# Substitutions in a helical minibinder against a Marinomonas YfaZ family protein

Target sequence: MNLNIKTVFLAFGLLGSTIAGASTAGVNLTNETVQGNVNLDMGSFGIGAGLSHDKDESTSTGYLGLSVQDSEGGGGPLEIGIGVRLYAIDAELENDDDELSLALTLGGWYRYTLQQANRISLYGSVYYSPEVLSFTNLNHMYTYDFRLEYMTMRNARAYLKYGNTVIVYENGSRKETNKGVSIGATVDF

Starting binder sequence: NHDDDLEELLARNNRLLPAFYGFMTLAANILRAVAAAIKNDDDADDDDKEFADLLDEVAEKGDELREELMQYPNFAEVAGAFIEHFEKDMQ

Computed backbone of the complex, before any changes:
């Protein structure tokens, strides 16, 4: 079986053409937190990943996620999705510093683009893991993210975010990361 | 015609649920495959094997979540169940 370079390029071209929605990459910053994420829109579903570090809470998080959404670029002002994320959380706690925490979250997101000001969008997302989906030393966690977004270029947005990621441990400890108002940017590719 | 747009959006979301459940199953099986690869690695230590067991537990809970969600007939009822649990934990 001989594969040649033209077949390889054709295969990559077909893979590239199957990414029809708005895949994104983004960053978010506060004085204490750095966060980055990507979402690959595969048409009928999306694959997401993210990383965050909050130095004041000494807490790092990462996630891998799957979602389904209104694919193919949606013609109307409203985009929505639902999904699951598996979060991994590494935080310093008084009793045990070696324990990696996992949480299986369920959630969703929306983006509404103003029809009379079509560079402006309202975005929101929530993901939640109850106790039964929280592992090791976690009791529950949730994250919410609400944004006022402005399209700076056809493929880029800048935004102001209000949000929090709340992590509650079985021993009663509570971590809150990326809390409050922050700034960020995303690019579509 | 606005009512038609809302109905179409709701119908589209209901049609996506079976695909979503299929991808949840795929993700759980990927976790199981990773766990199996760790357990078959001759260089894996006890911490590695403990993590593999955790991945298997996550996969099992993912399947249980999927099975629970599949008991609801539509997206609106799935969202309602999610919100009920979320409100309890926010109190």
């Amino acid at each position: 079986m001989n594969l040649n370079i033209k077949t390889v390029f054709l295969a990559f071209g077909l893979l590239g053409s199957t990414i029809a929605g708005a895949s994104t990459a983004g960053v978010n910053l506060t004085n204490e937190t750095v966060q980055g994420n990507v979402n690959l829109d595969m048409g009928s579903f999306g694959i997401g990943a993210g990383l965050s570090h909050d130095k004041d809470e000494s807490t790092s998080t990462g996630y891998l996620g799957l979602s389904v959404q209104d694919s193919e670029g949606g013609g109307g002002p409203l985009e929505i999705g639902i999904g699951v994320r598996l979060y991994a959380i590494d935080a310093e706690l008084e009793n045990d510093d070696d324990e990696l925490s996992l949480a299986l979250t369920l959630g969703g997101w929306y983006r509404y683009t103003l029809q009379q000001a079509n560079r402006i969008s309202l975005y929101g997302s929530v993901y939640y893991s109850p106790e039964v989906l929280s592992f090791t030393n976690l009791n529950h966690m949730y994250t919410y993210d609400f944004r006022l977004e402005y399209m700076t270029m056809r493929n880029a947005r800048a935004y102001l975010k209000y949000g929090n990621t709340v992590i509650v441990y079985e021993n009663g400890s509570r971590k809150e990361t990326n809390k409050g108002v922050s700034i960020g940017a995303t690019v579509d590719f | 015609n606005h009512d038609d747009d809302l109905e179409e959006l709701l119908a589209r979301n209901n049609r996506l649920l079976p695909a979503f459940y299929g991808f949840m199953t795929l993700a759980a099986n990927i976790l199981r495959a990773v766990a199996a690869a760790i357990k078959n690695d001759d260089d894996a230590d006890d911490d590695d094997k403990e993590f593999a067991d955790l991945l298997d537990e996550v996969a099992e809970k993912g399947d249980e979540l999927r099975e629970e969600l599949m008991q609801y007939p539509n997206f609106a009822e799935v969202a309602g169940a999610f919100i009920e649990h979320f409100e309890k934990d926010m109190q």

The target is a YfaZ family protein from Marinomonas. The site is a largely hydrophobic surface of strands, including Val68, Ile80, Ile82, Leu106 and Tyr128, bordered by a loop carrying Pro130, Leu133 and Phe135. The 91-residue binder meets it with three helices.

All structures and binding changes here come from computational prediction, and none is measured. Each candidate is compared with the reference, the best design so far, which is initially the starting binder.

## 1. Position 82

This candidate has threonine in place of Phe82, a helix 3 residue that lies against the target's Leu106, Gly107, Val126 and Tyr128. Predicted engagement of the target wanes. The binder has no reliable placement, so new contacts cannot be read. A small, polar side chain probably covers this hydrophobic patch poorly. Phe82 stays.

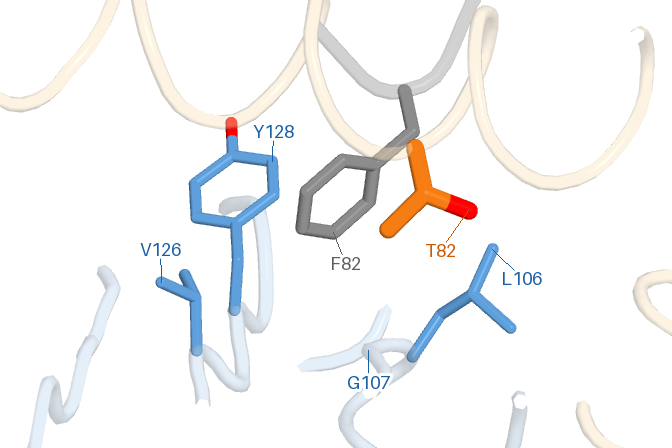
Threonine (orange) in place of binder Phe82 (gray), with target Leu106, Gly107, Val126 and Tyr128 (blue). Only one of the repeated predictions is pictured each time, with dashes for its possible hydrogen bonds; the text goes by what most predictions agree on, which may be fewer bonds.

## 2. Position 75

Glutamine goes in place of Phe75, which touches target Ile82 from helix 3. Once it is in the sequence, affinity is expected to be lower. The modelled complex is uncertain, but a polar amide is plausibly a poorer partner for isoleucine than a phenyl ring. The reference stands.

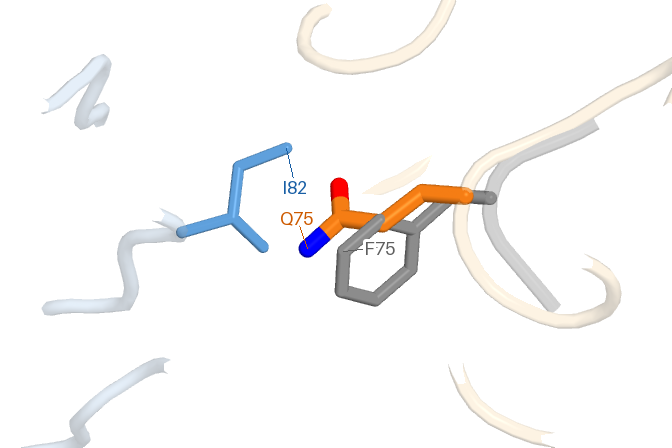
Glutamine in place of binder Phe75, with target Ile82.

## 3. Positions 58 and 61

Helix 2 takes tyrosine in place of Val58 and leucine in place of Lys61. Both original residues touch target Phe135, and Val58 also reaches Leu86. The candidate is a weaker predicted binder than the reference and is set aside. No dependable pose emerges. Tyrosine may crowd the space beside Phe135, though the two effects cannot be separated.

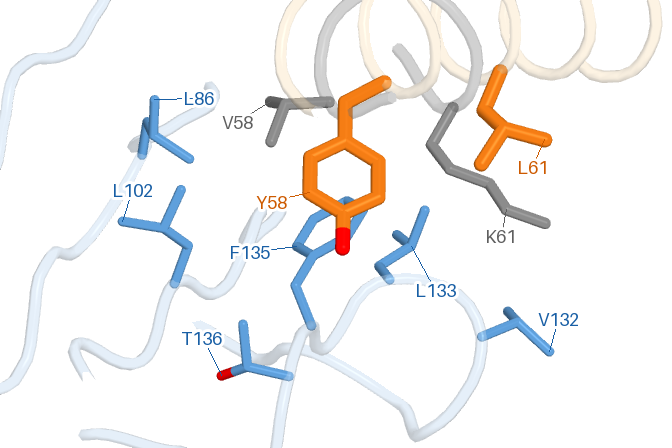
Tyrosine and leucine in place of binder Val58 and Lys61, overlaid on the reference pose near target Leu86, Leu133 and Phe135.

## 4. Position 89

The substitution is arginine in place of Asp89, which hydrogen-bonds to target Tyr128 and rests against His140. Computed engagement weakens, and the binding geometry is left unresolved. The much longer arginine probably cannot reproduce aspartate's short-range hydrogen bond. Asp89 is kept.

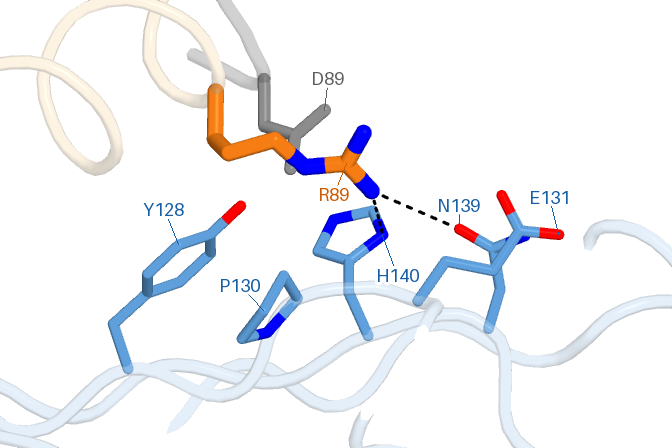
Arginine in place of binder Asp89, with target Tyr128, Glu131 and His140.

## 5. Position 12

Helix 1 receives tyrosine in place of Arg12, the salt-bridge partner of target Asp70. With this substitution, predicted affinity is about the same. The tyrosine finds no lasting contact with the target, which suggests that the salt bridge contributes little in this design. The reference is unchanged.

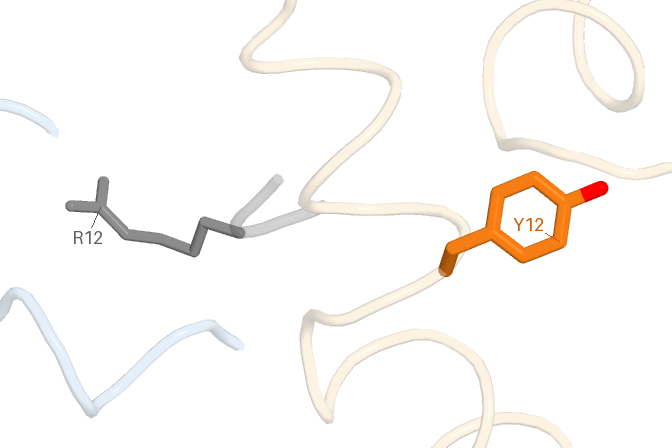
Tyrosine in place of binder Arg12, with the earlier binder overlaid on the new pose and no target residue near enough to draw.

## 6. Positions 54 and 58

This candidate combines glycine in place of Leu54 with glutamate in place of Val58. The leucine touches target Leu102, Phe135 and Thr136, and the valine touches Leu86 and Phe135. It is modelled as a weaker binder, without a trustworthy pose. Glycine removes a side chain and can loosen a helix, while glutamate brings charge to a nonpolar patch, so either could be responsible. Neither is kept.

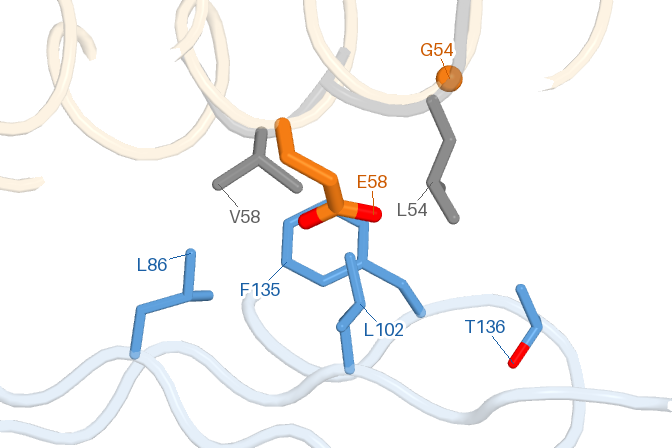
Glycine and glutamate in place of binder Leu54 and Val58, overlaid on the reference pose near target Leu86, Leu102, Phe135 and Thr136.

## 7. Position 9

Isoleucine stands in place of Leu9, a helix 1 neighbour of target Ile80. Predicted engagement persists essentially unchanged. Ile9 makes no consistent contact, and binder Met24 also parts from target Val84. Both contacts therefore seem dispensable. The reference keeps Leu9.

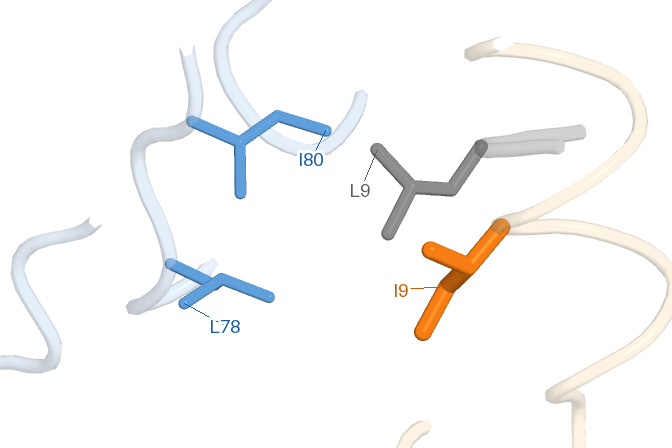
Isoleucine in place of binder Leu9, with target Leu78 and Ile80.

## 8. Positions 24 and 54

Phenylalanine goes in place of both Met24, which touches target Val84, and Leu54, which meets Leu102, Phe135 and Thr136. Once both rings are present, expected affinity is lower. The complex is too uncertain to inspect. Both positions stay hydrophobic, so bulk or shape at one or both is the likelier problem. The pair is dropped.

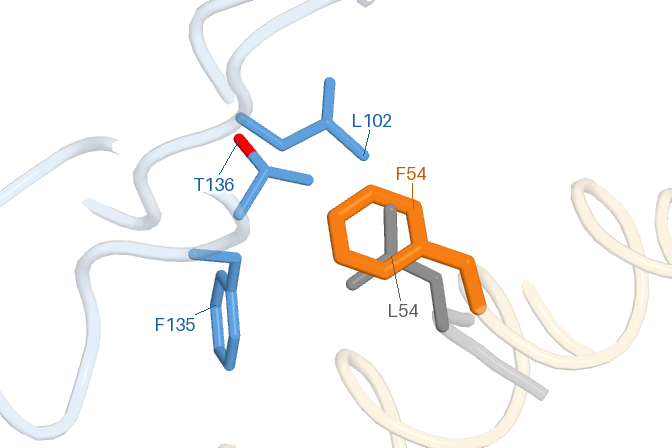
Phenylalanine in place of binder Leu54, with target Leu102, Phe135 and Thr136.

## 9. Positions 20 and 89

The candidate has tyrosine in place of Phe20 and glutamate in place of Asp89. Phe20 sits among target Val68, Ile82, Gly83, Val84 and Leu106, while Asp89 hydrogen-bonds to Tyr128. It is predicted to bind more weakly than the reference, which stands. Its placement is unreliable. Burying a hydroxyl among nonpolar residues could be costly, as could lengthening the acidic side chain.

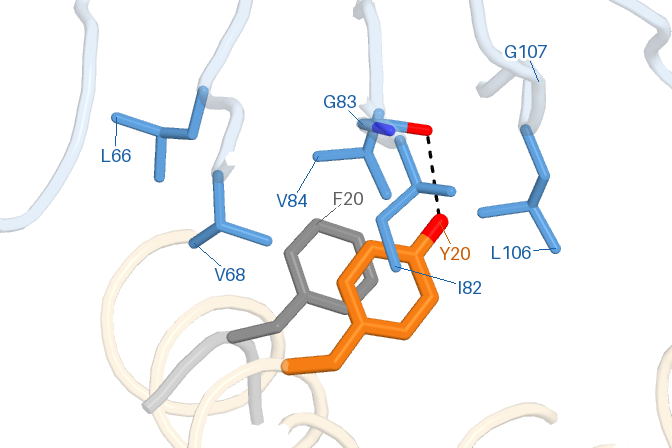
Tyrosine in place of binder Phe20, with target Val68, Ile82, Gly83, Val84 and Leu106.

## 10. Position 13

Helix 1 takes tyrosine in place of Asn13, which lies against target Ile80. Predicted engagement intensifies greatly. Tyr13 keeps that contact, reaches Ile82 and hydrogen-bonds to the backbone of Trp109. Tyrosine probably suits this spot because its ring covers hydrophobic side chains while its hydroxyl can meet an available backbone group.

Nearby, binder Arg12 gains a hydrogen bond to the backbone of target Leu78, and both Arg12 and Leu16 settle against Ile80. Binder Phe20, Met24 and Val58 lose touch with target Val68, Val84 and Leu86, respectively. This candidate becomes the reference.

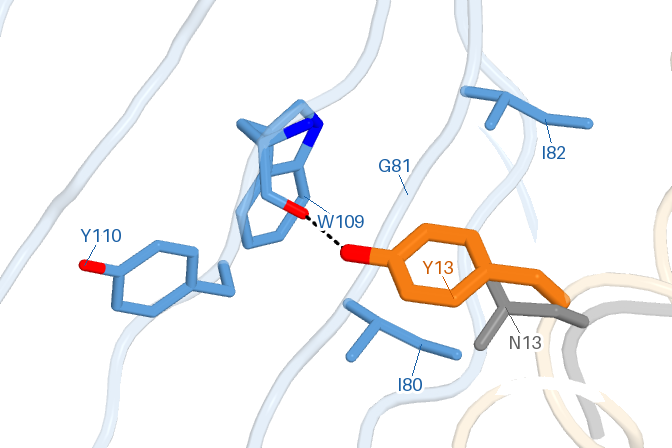
Tyrosine in place of binder Asn13, with the earlier binder overlaid on the new pose near target Ile80, Ile82 and Trp109.

## 11. Positions 19 and 69

Lysine goes in place of both Ala19, which touches target Val68, and Leu69, which only grazes Leu106. With both in the sequence, computed affinity is far lower. Lys19 retains the Val68 contact and forms a salt bridge with target Glu72, whereas Lys69 has no stable target partner. Charge at position 69 may disturb hydrophobic packing, but this pair does not isolate the cause. Neither lysine is kept.

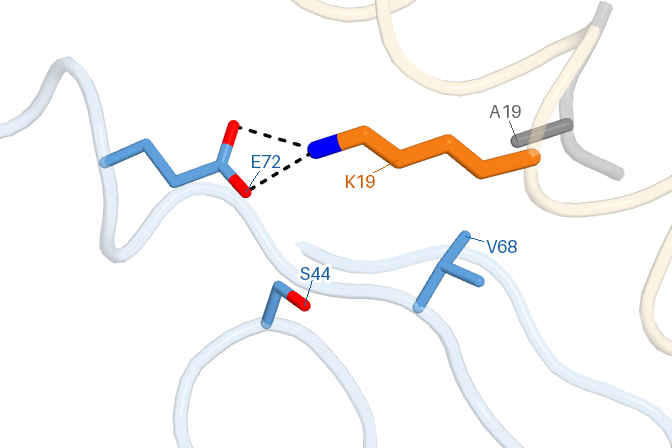
Lysine in place of binder Ala19, with target Ser44, Val68 and Glu72.

## 12. Position 19

Here the only substitution is arginine in place of Ala19, beside target Val68. The candidate is predicted to be about as effective a binder as the reference. Arg19 still touches Val68 and adds hydrogen bonds to the backbone of target Ser44 and Gln69, without evident benefit. Tolerance of a long cation here points toward Lys69 as the liability in candidate 11. Ala19 stays.

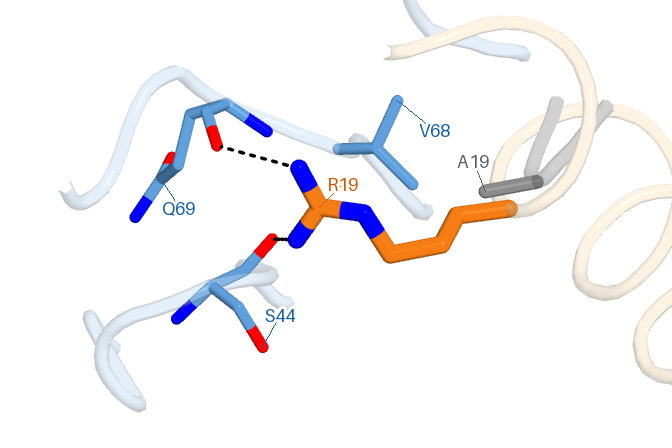
Arginine in place of binder Ala19, with target Ser44, Val68 and Gln69.

## 13. Position 23

Tyrosine stands in place of Phe23, which contacts target Phe45, Leu66, Ser67 and Val68 from helix 1. Modelled engagement remains about level. Tyr23 holds only Phe45 and Val68. Elsewhere, binder Phe20 and Phe75 gain contacts while Ala19, Met24 and Val58 lose some, so the shifts may cancel. The reference is unchanged.

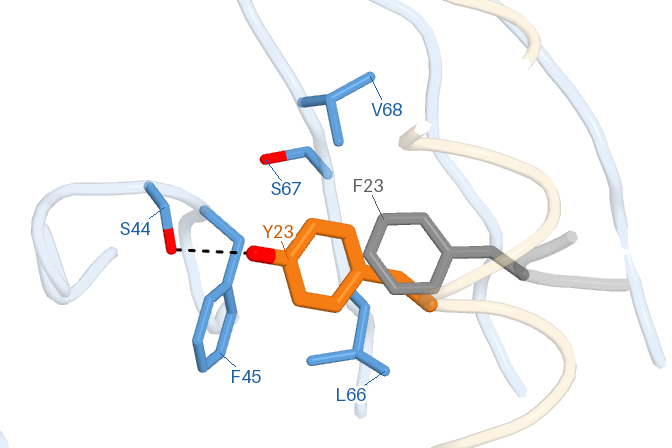
Tyrosine in place of binder Phe23, with target Phe45, Leu66, Ser67 and Val68.

## 14. Position 23

This candidate puts isoleucine in place of Phe23, against the same target patch of Phe45 and Leu66 to Val68. Once it is in the sequence, predicted affinity is much higher. Ile23 gives up Phe45 but keeps Leu66, Ser67 and Val68. Binder Arg12 gains packing against target Asp70, and Phe82 against Pro130, while binder Tyr13, Leu16 and Leu65 lose some contact.

A compact, branched side chain may seat the helix better on the strand, although the contacts alone do not explain so large a gain. Ile23 joins Tyr13 in the reference.

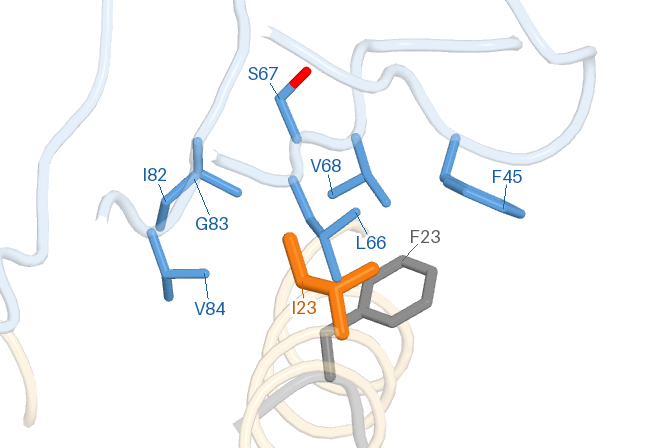
Isoleucine in place of binder Phe23, with target Phe45, Leu66, Ser67 and Val68.

## 15. Positions 65 and 82

The substitutions are phenylalanine in place of Leu65, which touches target Leu133 from helix 2, and isoleucine in place of Phe82, which touches Leu106, Tyr128 and Pro130. The candidate is a stronger predicted binder than the reference.

Phe65 spreads across target Leu106, Pro130, Val132 and Leu133, while Ile82 retains only Tyr128. Binder His85 gains packing against Tyr128, and Arg12 and Met24 lose theirs against Asp70 and Leu106. The new ring appears to take over surface that the old one vacates, so the substitutions may complement each other. Neither can be credited alone, and both are carried forward.

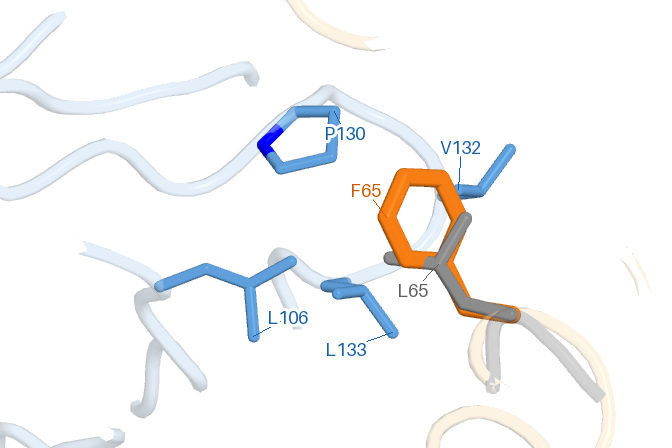
Phenylalanine in place of binder Leu65, with target Leu106, Pro130, Val132 and Leu133.

## 16. Positions 24 and 41

Valine goes in place of Met24, which brushes target Val84 and Leu106, and tyrosine in place of Asp41, a loop residue with no persistent target contact. Predicted engagement is essentially unchanged. Val24 only skims Val84, and Tyr41 stays unengaged. Target Val84 trades contact with binder Phe20 for Ile23. Both substituted positions seem peripheral, and the reference stands.

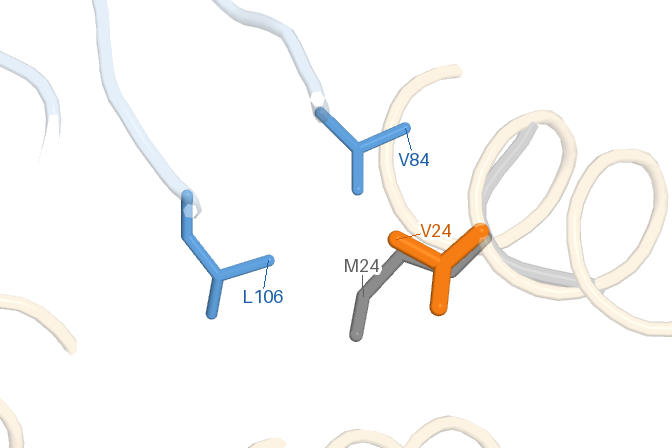
Valine in place of binder Met24, with target Val84 and Leu106.

## 17. Position 89

Helix 3 takes tyrosine in place of Asp89. In the reference, this aspartate touches target His140 and hydrogen-bonds to Tyr128 and the backbone of Glu131, close to that glutamate's negative charge. With tyrosine present, expected affinity is lower. Tyr89 rests against Tyr128 and His140 but loses the hydrogen bonds, which apparently matter more than relief of the charge repulsion. Asp89 stays.

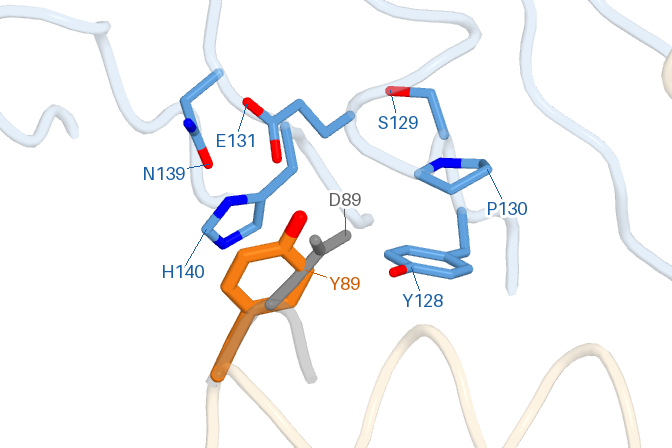
Tyrosine in place of binder Asp89, with target Tyr128, Glu131 and His140.

## The best design and what the target favors

Candidate 15 is the best design overall, with predicted binding far better than that of the start and a confidently modelled interface. It carries tyrosine in place of Asn13, isoleucine in place of Phe23, phenylalanine in place of Leu65 and isoleucine in place of Phe82.

Final binder sequence: NHDDDLEELLARYNRLLPAFYGIMTLAANILRAVAAAIKNDDDADDDDKEFADLLDEVAEKGDEFREELMQYPNFAEVAGAIIEHFEKDMQ

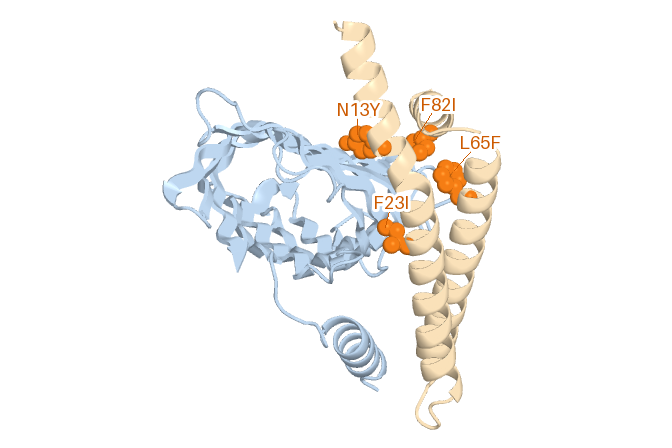
The whole final complex, with the target pale blue, the binder pale orange and the side chains that differ from the start as orange spheres.

The predictions favor a well-fitted hydrophobic face with hydrogen bonds at its margins. On binder helix 1, that means tyrosine at 13 to reach target Ile80 and the Trp109 backbone, phenylalanine at 20 over Ile82 to Val84, and isoleucine in preference to an aromatic ring at 23. On helix 2, Leu54 and Val58 supply moderately sized aliphatic side chains around target Phe135, and phenylalanine at 65 is favored together with isoleucine at 82. On helix 3, the predictions favor phenylalanine at 75 against target Ile82, and a short, hydrogen-bonding aspartate at 89 beside Tyr128.

They disfavor glutamine at 75, threonine at 82, and arginine or tyrosine at 89. Evidence from paired substitutions alone also cautions against a hydroxyl at 20, large changes in size or charge at 54 and 58, and lysine at 69. Binder positions 9, 12, 19, 24 and 41 each tolerate a substitution with little change in predicted binding.